# Reading a minibinder's interface with YlaC, mutation by mutation

The starting design was a three-helix, 74-residue minibinder set against a mostly helical surface of the UPF0291 protein YlaC from Lactococcus lactis subsp. lactis. All structures and binding effects here were computed, not measured.

Target sequence: MAITNEQVERINELARKKKAEGLSEAELEEQALLRRAYLDSVKANFRSQVETIKVIDEKTGEDVTPDKLKEIQRKNGMRD

Starting binder: PSEKILRIFELIKEIGLEILEERLGEKSPEIVSEEAFKEAFKEALKKIPLSPSERRIARRIFPIILNRLMRALS

Predicted complex (target, then binder):
Amino acid sequence: MAITNEQVERINELARKKKAEGLSEAELEEQALLRRAYLDSVKANFRSQVETIKVIDEKTGEDVTPDKLKEIQRKNGMRD
Amino acid sequence: PSEKILRIFELIKEIGLEILEERLGEKSPEIVSEEAFKEAFKEALKKIPLSPSERRIARRIFPIILNRLMRALS
């Protein structure tokens, strides 16, 4: 599910090439597949960030994360 | 208060996934800007009827999540 740094670099290379000179049909297909994989990886990471966030009171440093969210984090192995 | 915070987290997740699908599907990682995300999220959040306190909570949480996401993408 995770996209590699090499795949990200390839996506950016294809984007730059597309602007400069255009892409072949094979390169357009490669770009579409890599962009889909990138998007899926970003969505999974975003969901994980939302589910693992701890709500900390800035003034006290206290963890004020709601109990229901703490339970989800424990079930996912992300908190004791 | 904890139900309110939990509701805001669920809304952020739902809205964020929707924005990601709509805005990143056609863009290169190099082109996607943090500010474009912020503006899209602010627009979407305005459409949801939130109390002033709920809105304050959302404005505190979203930058944290976005910062973590942008680090993961870079």

The binder's first helix laid I5, L6, F9, L17, L20 and L24 along the target, while its E21 formed salt bridges with target R36 and K43. From the third helix, I65 and L69 joined L17 and L20 around target F46. A binder loop reached target N12.

## Candidate 1: I5L, E30D and L45F

Together, I5L, E30D and L45F probably improved predicted binding slightly. In the first helix, L5 kept target P66 but traded V55 for V64. In the loop, E30 had touched target N12 and paired with R16, whereas the shorter D30 made a backbone hydrogen bond with target R35. Position 45, in the second helix, had no steady target contact either way. No single mutation could be credited, and all three entered the running best.

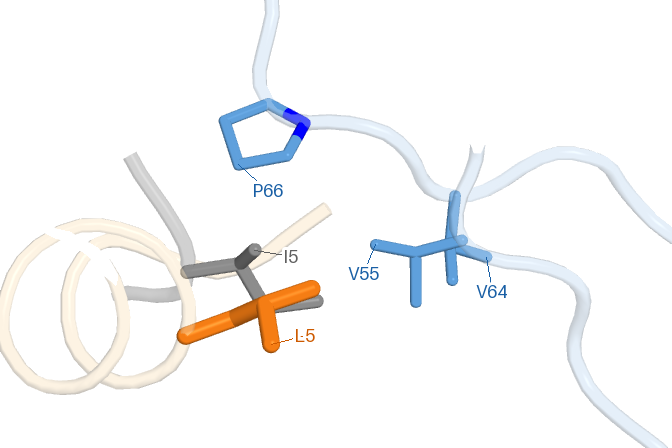
I5L near target V55, V64 and P66, with the old side chain gray, the new one orange and target residues blue. Dashes in these pictures mark polar contacts in a single prediction; the discussion ignores those that don't recur across predictions.

## Candidate 2: F37I

F37I made the design bind slightly better in the predictions. This second-helix phenylalanine had no lasting target contact, and isoleucine only grazed target Y38. Elsewhere, binder V32 gained target I11 and N12, and binder K13 paired with target E51, so the smaller side chain may have helped indirectly by letting the binder resettle. F37I was kept.

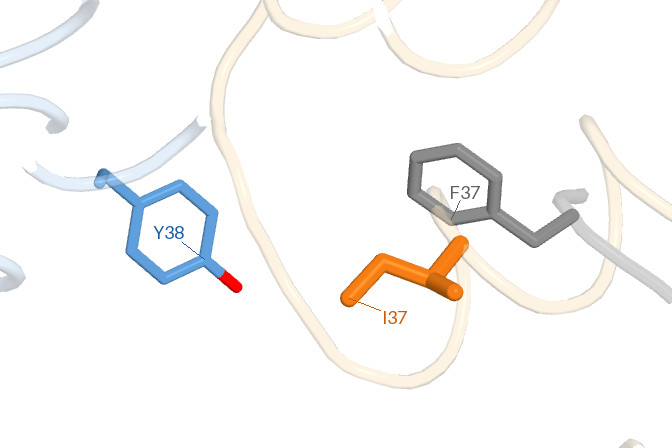
F37I beside target Y38.

## Candidate 3: K13E and A44V

When K13E and A44V were introduced, the modelled complex was weaker. In the first helix, K13 had rested on target V50 and paired with E51; E13 paired with target R47 instead. Second-helix position 44 still had no steady partner. The binder shifted, and its F9, L17 and L20 lost target L69, F46 and V42, respectively. Those hydrophobic losses may have outweighed the new contacts. The pair was dropped.

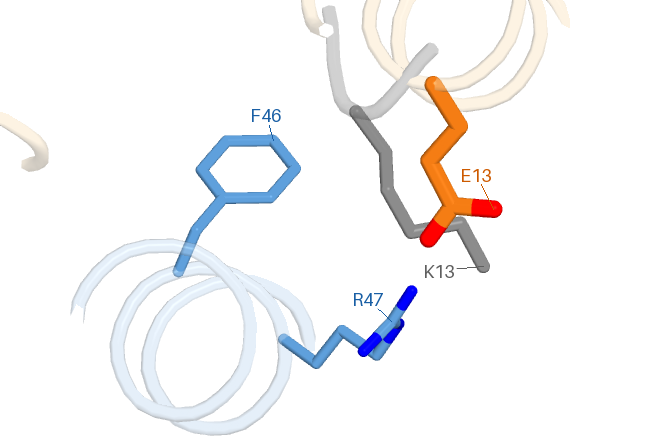
K13E with target F46 and R47, the old binder overlaid on the new pose.

## Candidate 4: E26K and V32I

With E26K and V32I, the binder's predicted hold was essentially unchanged. In the loop, E26 had only brushed target A32, R35 and R36, and K26 found no steady partner. I32 preserved valine's contacts with target I11, N12 and Y38 and added V8, as a slightly larger hydrophobic residue might. The running best stayed as it was.

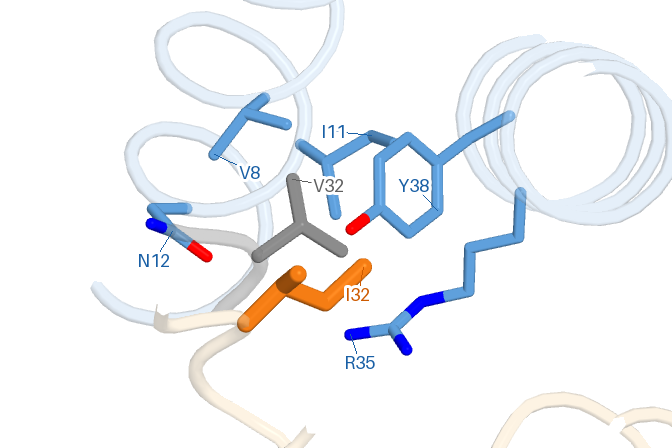
V32I among target V8, I11, N12, R35 and Y38.

## Candidate 5: V32P and E34D

V32P with E34D probably impaired binding, according to the modelling. Binder V32 had lain against target I11 and Y38 and made a backbone hydrogen bond with N12, while second-helix E34 had no stable contact. The variant could not be placed reliably. Proline lacks an amide hydrogen and restricts the backbone, so it may have disrupted the loop, though it was not tested alone. Both were discarded.

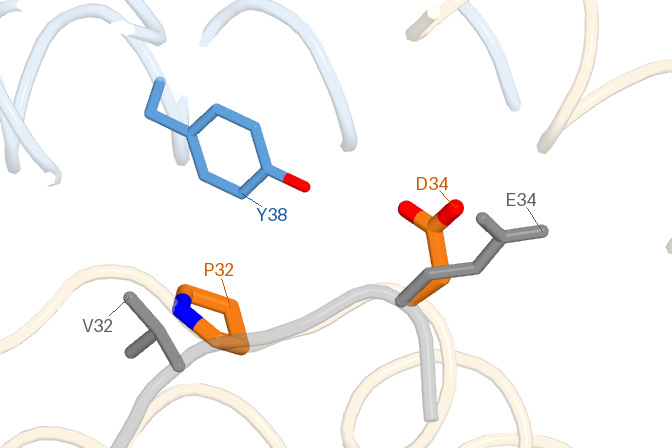
V32P and E34D with target Y38, the old binder overlaid on the new pose.

## Candidate 6: L20Y and E26D

L20Y and E26D made the design a worse predicted binder. L20 had nestled against target V42, K43 and F46, whereas binder E26 was peripheral. No trustworthy arrangement emerged, leaving the new contacts unknown. A bulky, hydroxyl-bearing ring plausibly fitted poorly where leucine had sat. Neither was kept.

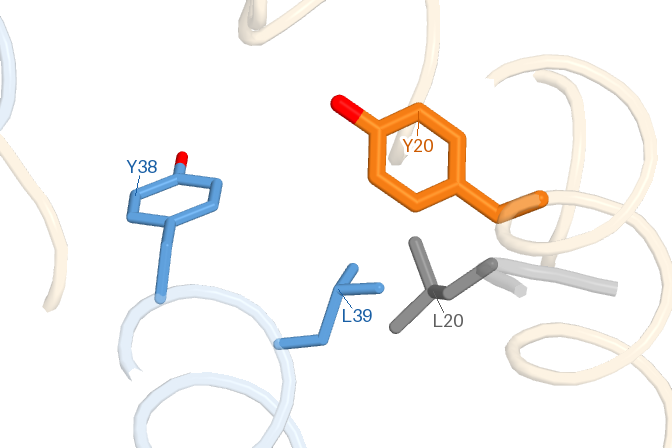
L20Y with target Y38 and L39, the old binder overlaid on the new pose.

## Candidate 7: I37M and L69Y

Once I37M and L69Y were in, the computed complex was weaker. M37 skimmed target V42 instead of Y38. In the third helix, Y69 retained leucine's contacts with target N45 and F46 and added Q49, but binder E21 lost its salt bridge to target R36. Accommodating the ring may have disturbed the interface elsewhere. The running best stood.

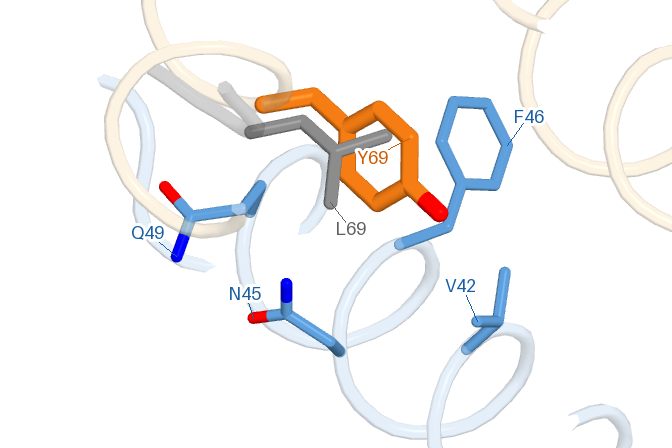
Binder L69Y against target V42, N45, F46 and Q49.

## Candidate 8: L6V and L24Q

With L6V and L24Q, both in the first helix, the predicted hold loosened. The shorter V6 kept target P66 but lost K68. L24 had lightly touched target R35, Y38 and L39; Q24 leaned on L39 and hydrogen-bonded to target D40. That polar gain apparently did not offset the losses, which included binder L20 against target F46 and binder E21 with target R36. Both were dropped.

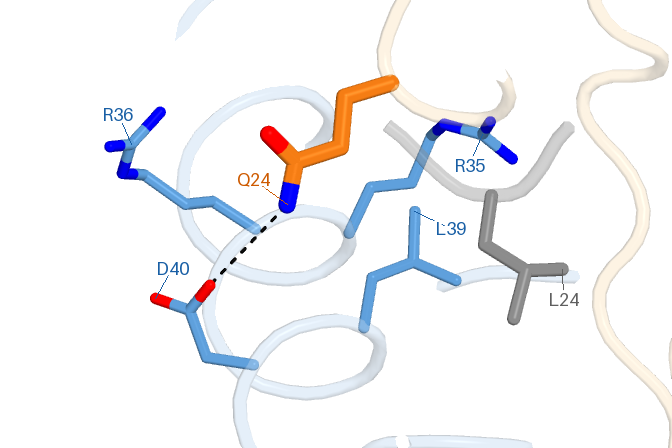
L24Q with target R35, R36, L39 and D40, the old binder overlaid on the new pose.

## Candidate 9: K13V and L69N

K13V and L69N were predicted to impair binding severely. Binder K13 had paired with target E51, and binder L69 had covered target N45 and F46. The new placement was too uncertain to interpret. Valine cannot form a salt bridge, and small, polar asparagine is a poor cover for an aromatic ring, so either could have contributed. Neither went forward.

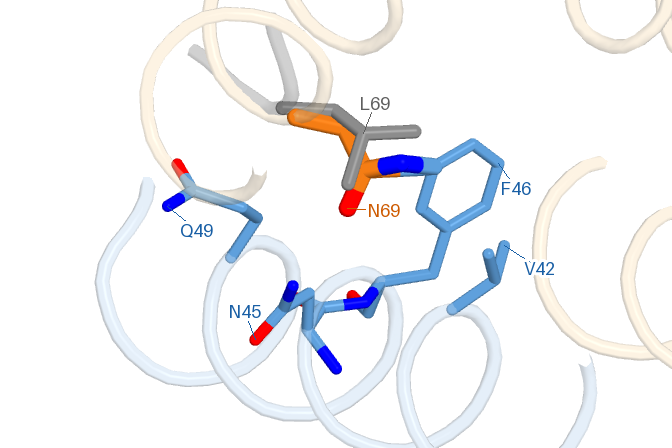
Binder L69N with target V42, N45, F46 and Q49.

## Candidate 10: S2E and K13E

S2E and K13E left the design binding about the same in the predictions. At the start of the first helix, S2 had grazed target P66; E2 settled against P66 and D67, close to the latter's negative charge. E13 exchanged target V50 and E51 for F46 and a salt bridge with R47. The binder shifted, and its F9 lost target I53 and L69. Gains and penalties may have cancelled, and the pair was not adopted.

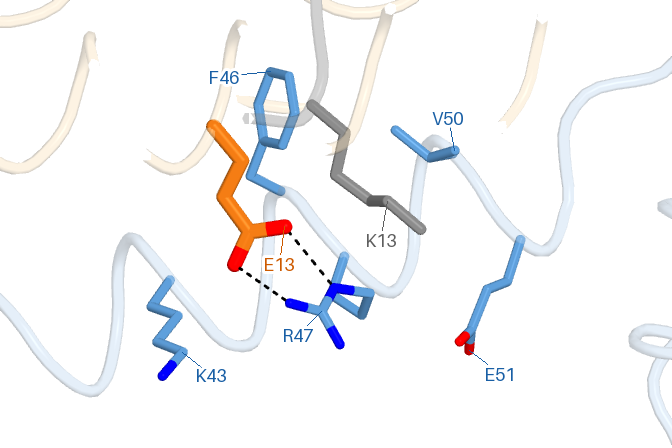
K13E among target K43, F46, R47, V50 and E51.

## Candidate 11: S28P

When S28P was introduced, the modelled complex was about as tight as before. The loop serine's backbone hydrogen bond with target R35 gave way to proline resting on that residue, apparently an even trade. The running best was retained.

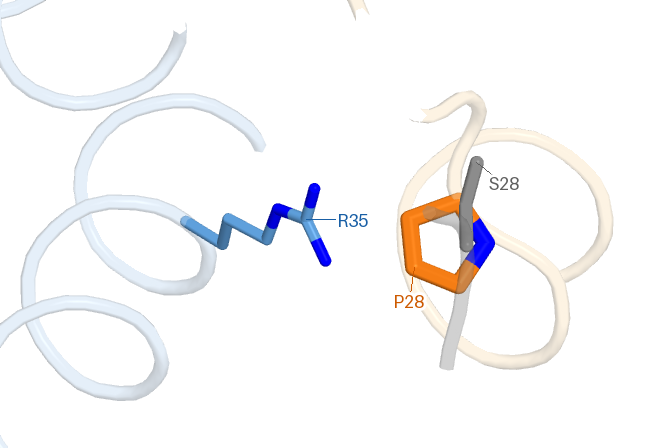
S28P beside target R35.

## Candidate 12: P1S and S28P

With P1S and S28P, the predicted hold tightened slightly. P28 again replaced a hydrogen bond with packing against target R35, but now binder P29 gained a backbone hydrogen bond to that arginine. The comparison with S28P alone pointed to P1S, yet this terminal position had no steady target contact before or after, so its role was unclear. Both were carried forward.

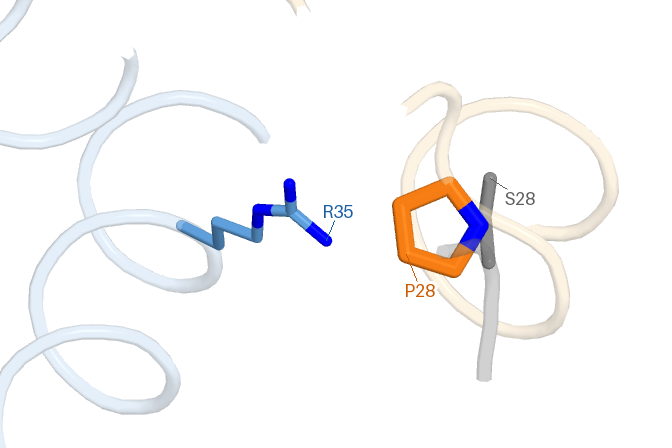
S28P and target R35, the old binder overlaid on the new pose.

## Candidate 13: I19V and I48L

I19V and I48L probably improved binding, going by the computed complex. Neither position 19 in the first helix nor position 48 in a loop steadily touched the target, before or after. The contacts did not explain the gain. Both joined the running best.

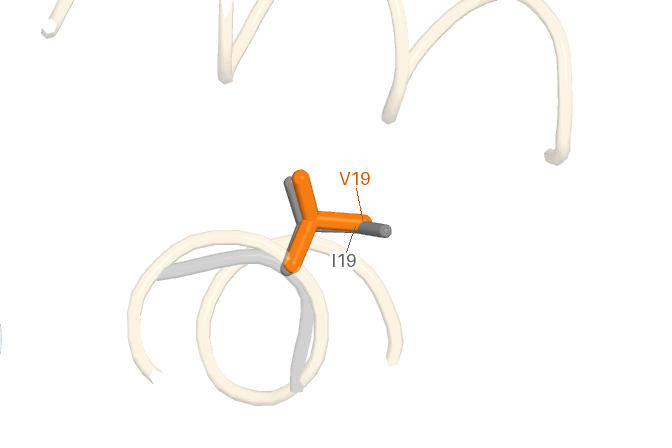
I19V, the old binder overlaid on the new pose, with no target residue near enough to draw.

## Candidate 14: K13E

K13E alone made the design a better predicted binder. In this background, lysine had offered only a salt bridge to target E51. Glutamate paired with target R47 and also lay against K43, F46 and R47, suggesting that both its charge and its aliphatic stem suited the site. Its earlier outcomes could have reflected the partner mutations or the different background. K13E was kept.

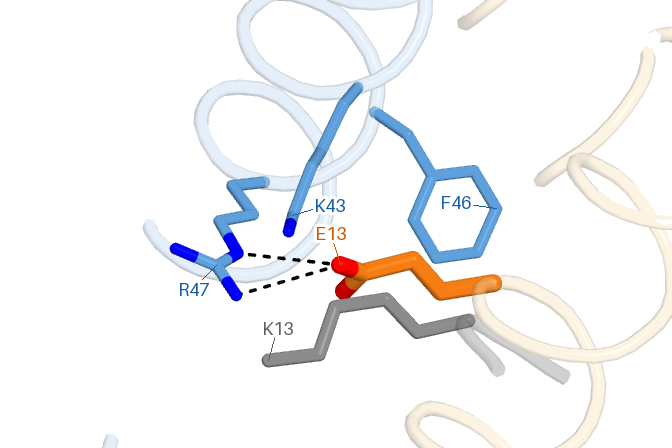
K13E with target K43, F46 and R47, the old binder overlaid on the new pose.

## Candidate 15: R60Y

After R60Y, the complex was predicted to be about equally tight. The third-helix arginine had formed a salt bridge with target E58, while tyrosine hydrogen-bonded to the backbone of target I56. One polar contact seemingly substituted for another, and the running best kept R60.

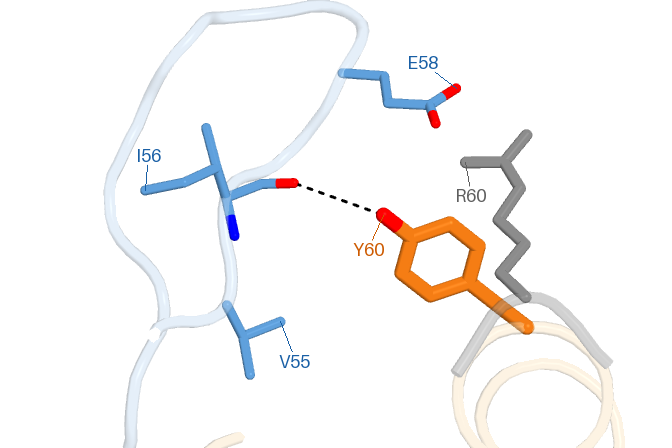
R60Y near target V55, I56 and E58.

## Candidate 16: F9L

With F9L, the binder's modelled hold loosened. The first-helix phenylalanine had spanned target V50, I53 and L69, but leucine reached only V50. Hydrophobicity alone was apparently insufficient without the ring's reach. F9 stayed.

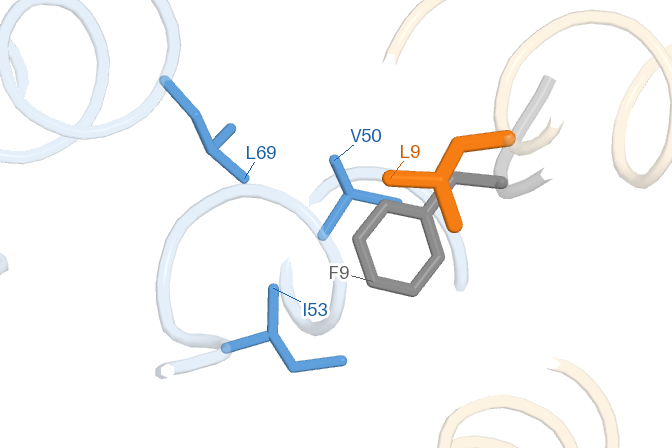
F9L against target V50, I53 and L69.

## The final design and what YlaC wants

The overall best was candidate 14, carrying P1S, I5L, K13E, I19V, S28P, E30D, F37I, L45F and I48L. It was predicted to bind far better than the start, with moderate confidence in its interface.

Final binder: SSEKLLRIFELIEEIGLEVLEERLGEKPPDIVSEEAIKEAFKEAFKKLPLSPSERRIARRIFPIILNRLMRALS

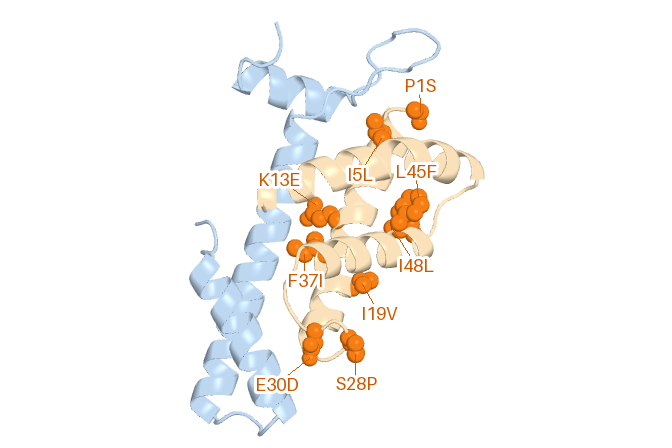
The final complex, with the target pale blue, the binder pale orange and side chains changed from the start as orange spheres.

The predictions favored hydrophobic coverage of target L39, V42, F46 and V50, supplied largely by binder L17, L20, L24, F41, I65, L69 and L73. They preferred phenylalanine to leucine at binder position 9, next to the leucines at 5 and 6 that covered target P66. In the loop, an aliphatic residue at binder position 32 suited target V8, I11 and Y38.

Around this core, they favored acidic side chains facing target arginines, with binder E21 at R36 and, in the final background, binder E13 at R47. Binder position 60 tolerated either arginine or tyrosine.

The clearest thing to avoid was shrinking binder F9. Other binder changes were suspect only as members of pairs: valine at 6 or 13, tyrosine at 20, glutamine at 24, proline at 32, and tyrosine or asparagine at 69.